Side-chain replacements in a minibinder against an HTH cro/C1-type domain-containing protein

Our target is an HTH cro/C1-type domain-containing protein, taken here as this sequence: MHTKGEMITSISKEIEREFGKPGTPEREKFDEEAYAFYTGQLLSDARKEAKVTQAELAKRLHSTKSYISRVERGDIIPSAAKFYNMITALGMRIEIVRPLVRV

The starting minibinder, 90 residues long, is: MRYVDYVSFYLIEVYEDENGEIVRRFLVRIEFEDGGEPAEVEFDEEKVSFKEVRETLEDVLFVENGVAPDQEHNVERALKLLVYLQIRRQ

A model of the two together, with the target as the first chain:
Amino acid sequence: MHTKGEMITSISKEIEREFGKPGTPEREKFDEEAYAFYTGQLLSDARKEAKVTQAELAKRLHSTKSYISRVERGDIIPSAAKFYNMITALGMRIEIVRPLVRV
Amino acid sequence: MRYVDYVSFYLIEVYEDENGEIVRRFLVRIEFEDGGEPAEVEFDEEKVSFKEVRETLEDVLFVENGVAPDQEHNVERALKLLVYLQIRRQ
């Protein structure tokens, strides 16, 4: 069934079945882990595009390679300040924009 | 046996099909610790189920690329990234 602006995909229903409905503790934990993976991928992609090693990024930030690696793998979520500093240390910037779900 | 180094998940295209329906195309890119060619798999979100994505990724890892059987967490990482993109859409 298909309705504008209210469509729930088959993937969304299957996620609810396996990991819980939105708002349950189980689903909230899964969603936080997914956020950690997405955040880590953003850093990994930015770093690789800049052709900077994990060790070099760590040096710029007075951090450790181990910390950078754990962030990129989604094992830890950096603070907003640390994430901002990581991205700017790679020569990029973070912008806040209105949602464009397709782009 | 091979081991996965990193799994990435990208939204690579959003387009309108011939019926006017929005289609989101995703890419899962799997890099291996041995430095060999990455495996890449593309899906149209609106045309596959979660089960189909999971099964395809398992086939690519364990059958096609001979990945060690204790690497199932890498499929879970890709699925968690898919969940995050779905959340941001809502």

Every structure and every effect on binding described here comes from computation, not from experiment.

The first mutant changes the binder's glutamate 45 to methionine, in a loop that only grazes target Ile11. With methionine in place, the target is predicted to be engaged worse than by the parent, our best design so far. The model cannot place this mutant reliably, and so faint a contact doesn't explain why.

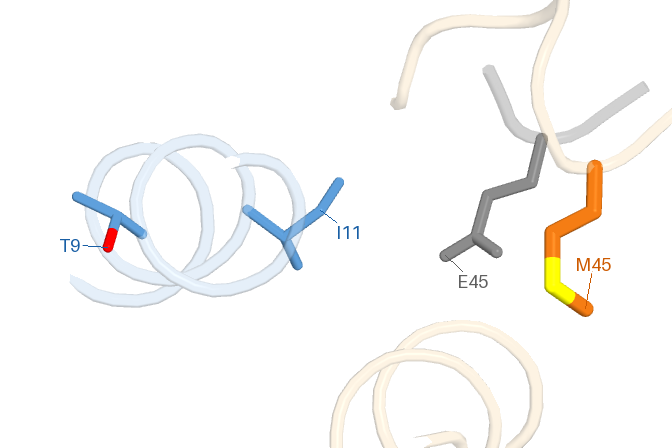
Glutamate 45 to methionine near target Thr9 and Ile11, with the old side chain gray, the new one orange and target residues blue. Dashes in these pictures mark polar contacts in a single prediction; the description keeps to bonds found in a majority of the models.

Next is glutamate 21 to asparagine, where the binder's second strand brushes target His2. Introducing it is expected to leave binding about the same. The asparagine finds no steady partner, so that touch probably matters little. We keep the parent.

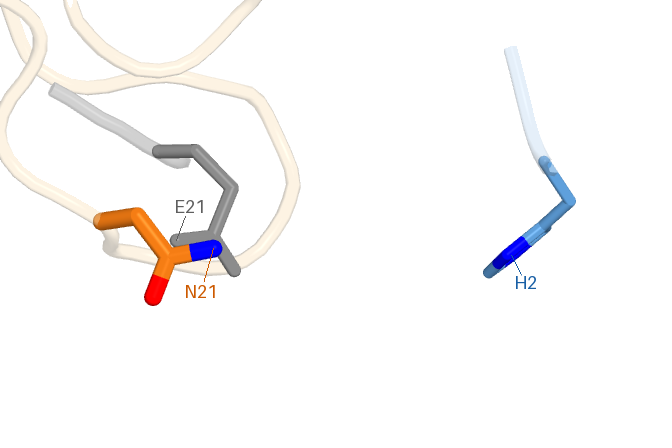
Glutamate 21 to asparagine beside target His2.

In the binder's second helix, we change arginine 77 to aspartate. The arginine lies against target Phe37 and hydrogen-bonds to the backbone of target Arg73. This mutant is predicted to bind far more weakly than the parent. No dependable complex emerges, plausibly because a short acid can neither cover the ring nor donate that bond.

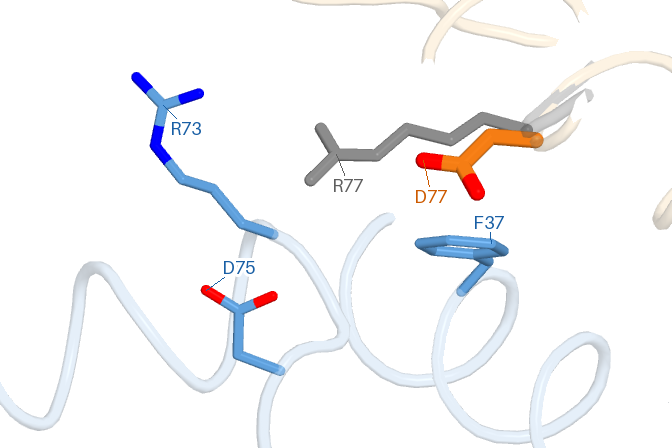
Arginine 77 to aspartate, laid onto the parent's pose, with target Phe37, Arg73 and Asp75.

Now we pair arginine 77 to valine with lysine 80 to methionine. Along the helix from the arginine, the lysine rests on target Phe30, Ala34 and Phe37 and forms a salt bridge with Glu33. Against the parent, the pair loses heavily on predicted affinity. Its placement is uncertain. Hydrophobic side chains cannot supply the lost polar bonds, though we can't apportion the blame.

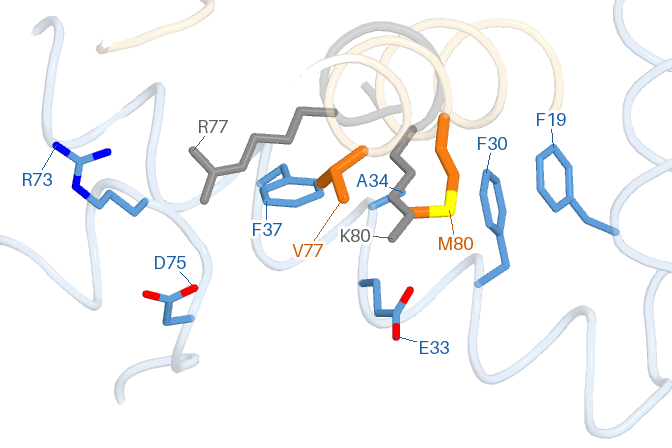
Arginine 77 to valine and lysine 80 to methionine, laid onto the parent's pose, with target Phe30, Glu33, Phe37 and Arg73.

The next mutant combines aspartate 5 to serine, glutamate 31 to asparagine and serine 49 to threonine. The two strand acids pair with target Arg73 and Lys48 respectively, while the loop serine skims target Ser10, Ile11 and Glu14. The computed verdict is greatly weakened binding. No clear docking remains, perhaps because two salt bridges go at once.

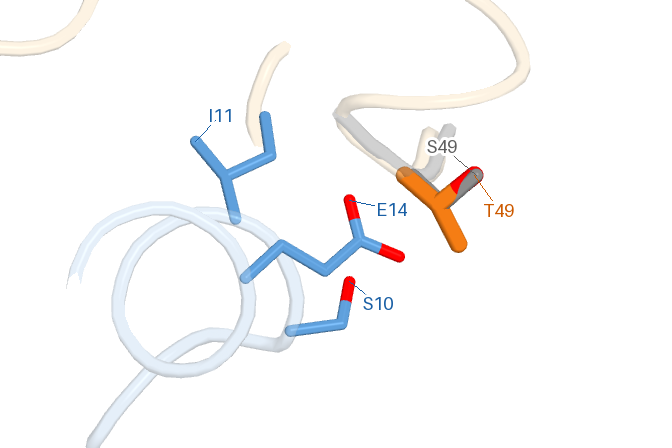
Serine 49 to threonine, laid onto the parent's pose, with target Ser10, Ile11 and Glu14.

Consider isoleucine 87 to glutamate, where the second helix leans on target Asp31. In the model it improves binding, and this mutant becomes the parent. The glutamate forms a salt bridge with target Arg27, and binder Leu85 gains contact with target Tyr38. Those gains apparently outweigh having a like charge near Asp31.

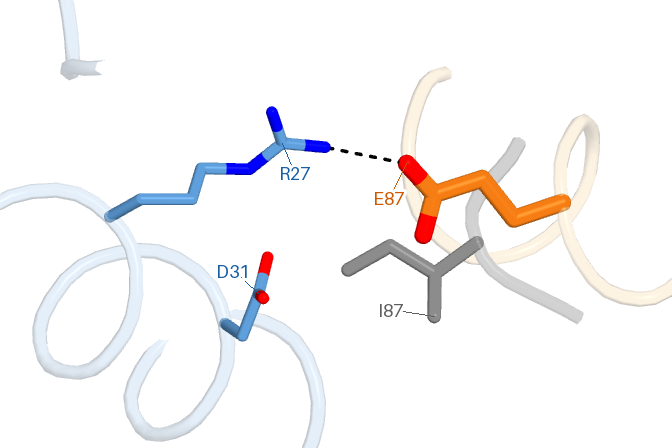
Isoleucine 87 to glutamate with target Arg27 and Asp31.

On the first strand, we take aspartate 5 to histidine and tyrosine 10 to phenylalanine. In this parent the aspartate has no steady partner, while the tyrosine touches and hydrogen-bonds to target Asp45. With both in place, predicted engagement is far worse. The mutant has no trustworthy pose. The missing hydroxyl is a reasonable suspect, but it isn't tested alone.

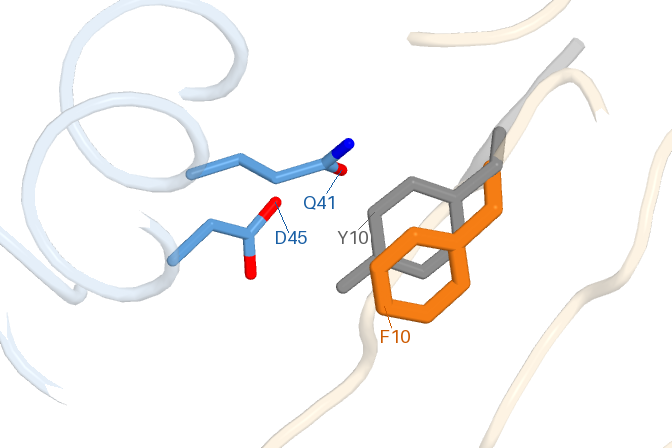
Tyrosine 10 to phenylalanine with target Gln41 and Asp45.

Now come tyrosine 6 to asparagine, phenylalanine 9 to valine and phenylalanine 50 to leucine. On the first strand, Tyr6 hydrogen-bonds to the backbone of target Gly40, Gln41 and Glu72, and the Phe9 backbone bonds to Gln41. In the first helix, Phe50 meets target Glu14 and Phe19. Introducing all three is predicted to leave binding intact, and the parent stays. Asn6 merely grazes target Lys48, Val9 keeps the backbone bond, and Leu50 contacts Glu14 and adds a backbone bond to it. The tie could conceal opposing effects.

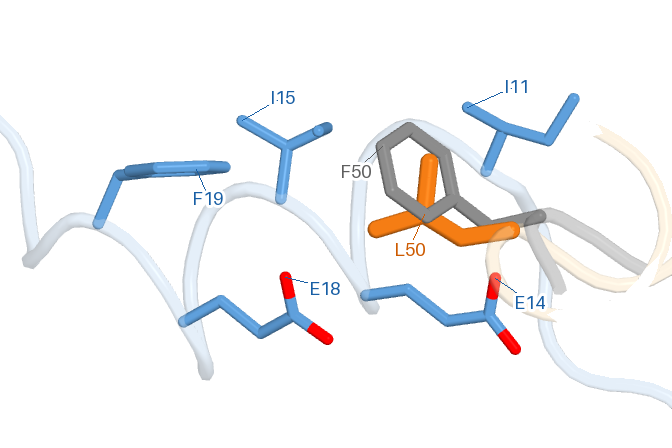
Phenylalanine 50 to leucine among target Ile11, Glu14, Ile15, Glu18 and Phe19.

We then combine glycine 36 to glutamate, in a loop without steady target contact, and lysine 80 to serine, at the position spanning target Phe30, Glu33, Ala34 and Phe37. This mutant is expected to show much weaker binding than the parent. It cannot be docked with confidence. Serine probably falls short of both the rings and the acid, although losing a flexible glycine could also matter.

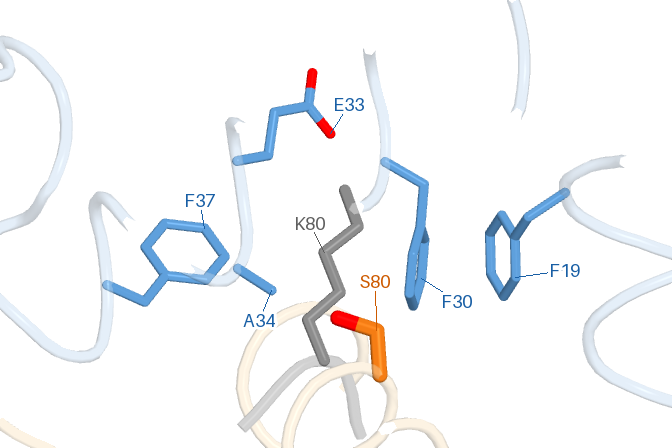
Lysine 80 to serine, laid onto the parent's pose, with target Phe30, Glu33, Ala34 and Phe37.

Here is phenylalanine 50 to leucine alone, replacing the ring that meets target Glu14 and Phe19. Against the parent, it ties on predicted affinity and is not kept. Leucine gives up Phe19 but holds Glu14 through packing and a backbone hydrogen bond, so the ring seems dispensable.

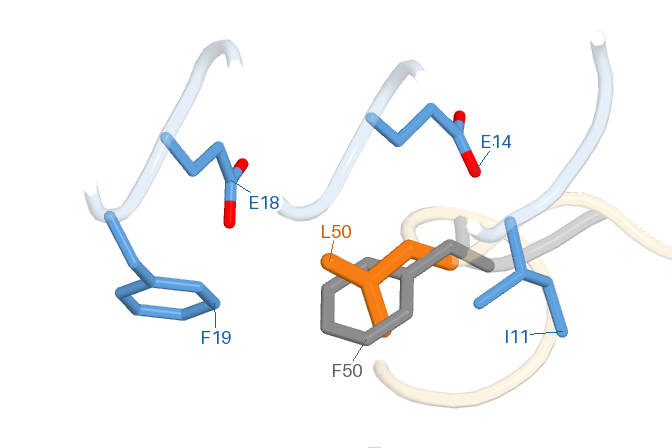
Phenylalanine 50 to leucine with target Ile11, Glu14, Glu18 and Phe19.

Next we change lysine 47 to methionine, lysine 80 to leucine and tyrosine 84 to isoleucine. The loop's Lys47 scarcely reaches target Met7. In the second helix, Lys80 bridges to target Glu33 amid the phenylalanines, and Tyr84 covers target Ala34, Tyr35 and Tyr38. The prediction is sharply weakened binding. The model finds no convincing arrangement, which may reflect losing the charge, the broad ring, or both.

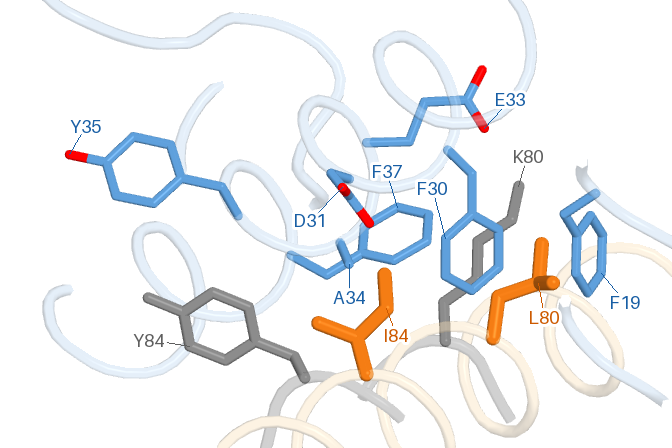
Lysine 80 to leucine and tyrosine 84 to isoleucine, laid onto the parent's pose, with target Phe30, Glu33, Ala34, Tyr35 and Phe37.

Consider phenylalanine 9 to valine by itself, where the strand's backbone bonds to target Gln41. It greatly improves modelled binding and is carried forward. The bond persists, and binder Tyr6 now also presses against Gln41. Valine's branched side chain favors strands, so it may seat this one better. Looking back, removing Tyr6 may have cancelled this benefit in the triple mutant that tied.

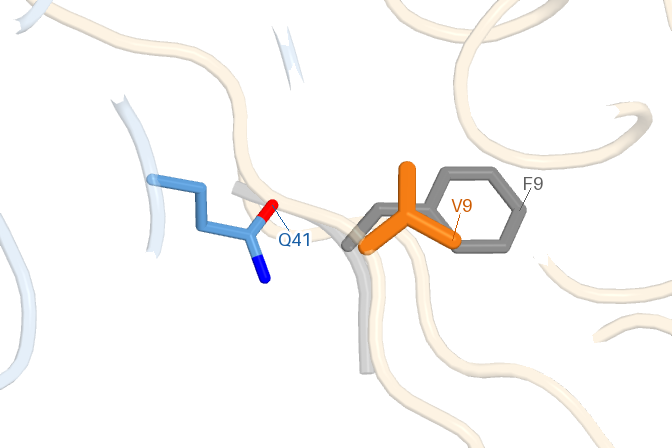
Phenylalanine 9 to valine beside target Gln41.

We turn to glutamine 86 to leucine, where the second helix touches target Ile11. With leucine in place, the target is predicted to be engaged about as well as by the parent, which we keep. The Ile11 contact remains, binder Glu45 gains hydrogen bonds to target Ser12, and binder Val48 gains a backbone bond to Ile11. Extra contacts, then, need not mean better predicted binding.

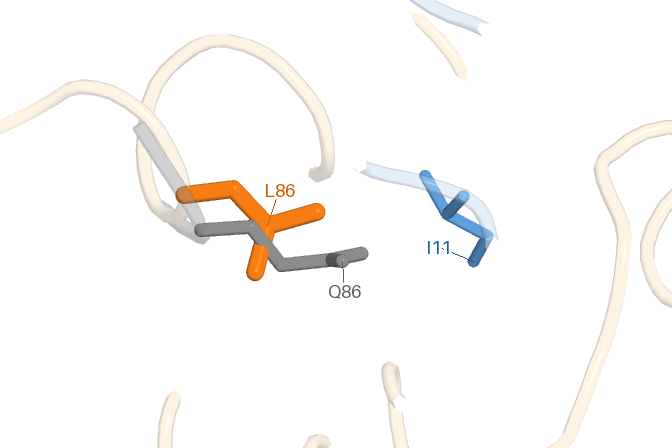
Glutamine 86 to leucine beside target Ile11.

Back on the first strand, we change serine 8 to histidine, where the serine sits against target Gln41. Introducing it is expected to lower binding substantially. Histidine still touches Gln41, but binder Phe50 loses contact with target Ile11. Perhaps the bulkier ring nudges the binder out of position.

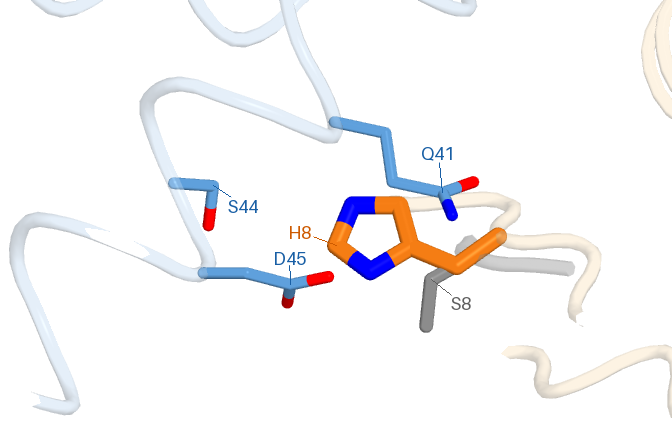
Serine 8 to histidine with target Gln41, Ser44 and Asp45.

Now we combine glutamate 45 to methionine, glutamine 86 to leucine and, also in the second helix, arginine 89 to asparagine. Only the glutamine has a steady partner, target Ile11. This mutant is predicted to bind more strongly, and becomes the parent. Met45 and Leu86 brush Ile11, Leu86 also grazes target Ile15, and Asn89 has no lasting contact. Elsewhere, binder Glu21 gains target Lys4, and binder Phe50 gains target Phe19. A subtle repositioning may be responsible, but no single replacement earns the credit: alone, Met45 lost in the starting design and Leu86 tied.

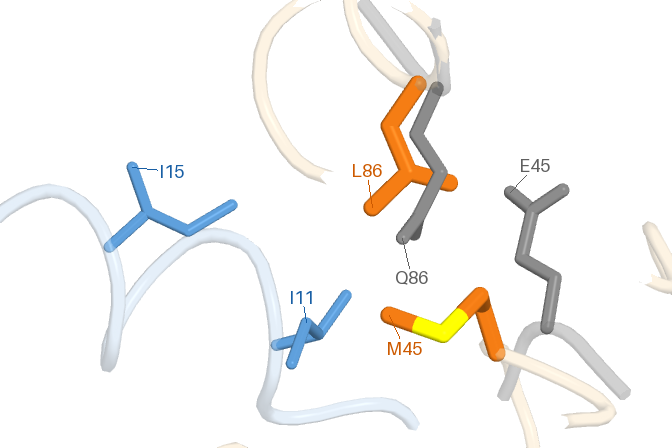
Glutamate 45 to methionine and glutamine 86 to leucine with target Ile11 and Ile15.

Next is valine 83 to asparagine, where the second helix rests on target Ile15 and Phe30. Against the parent, it loses on computed affinity. Asparagine keeps both neighbors and binder Lys80 gains packing against target Glu33, while binder Glu21 loses target Lys4. The likely cost is a polar amide in hydrophobic surroundings.

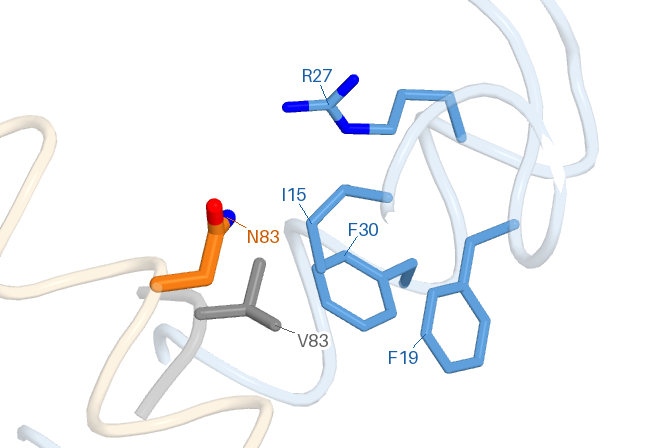
Valine 83 to asparagine with target Ile15, Phe19, Arg27 and Phe30.

We now pair phenylalanine 50 to leucine with glutamine 90 to methionine. The ring currently touches target Glu14, Glu18 and Phe19, and the terminal glutamine just reaches target Arg102. The computed verdict is improved binding, and both are kept. Leu50 nestles against target Ile11, Glu14 and Ile15, retaining a backbone bond to Glu14, while Met90 has no steady partner. Binder Lys80 gains packing against target Phe19 and Glu33. Leucine may fit this parent better, but it tied alone earlier, so the credit stays with the pair.

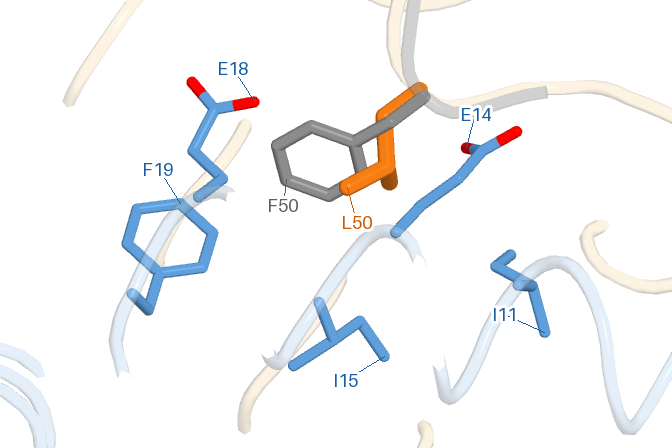
Phenylalanine 50 to leucine with target Ile11, Glu14, Ile15, Glu18 and Phe19.

That mutant is the best overall, with a confidently modelled interface and far better predicted binding than the start. It carries Val9, Met45, Leu50, Leu86, Glu87, Asn89 and Met90, and its sequence is: MRYVDYVSVYLIEVYEDENGEIVRRFLVRIEFEDGGEPAEVEFDMEKVSLKEVRETLEDVLFVENGVAPDQEHNVERALKLLVYLLERNM

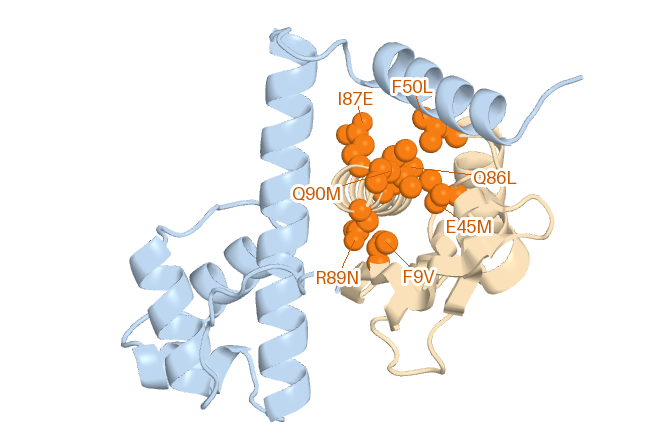
The whole final complex, with the target pale blue, the binder pale orange and side chains that differ from the start as orange spheres.

So what does this target want? On the binder's first strand, the predictions favor valine at 9 and a small residue at 8, beside target Gln41. They also appear to favor tyrosines at 6 and 10, bonding to the target's backbone and Asp45, and an acid at 31 facing target Lys48, though that evidence comes from combined replacements. In the first helix, either leucine or phenylalanine serves at 50.

Along the second helix, the predictions favor long, positive side chains at 77 and 80, which lie across target Phe37 and reach the target's Arg73 backbone and Glu33 respectively. They favor a hydrophobic residue at 83 and glutamate at 87, opposite target Arg27, while binder Leu81, Tyr84 and Leu85 cover target Tyr38. They argue against bulk at 8, a polar amide at 83, and shortening or neutralizing the side chains at 77 and 80.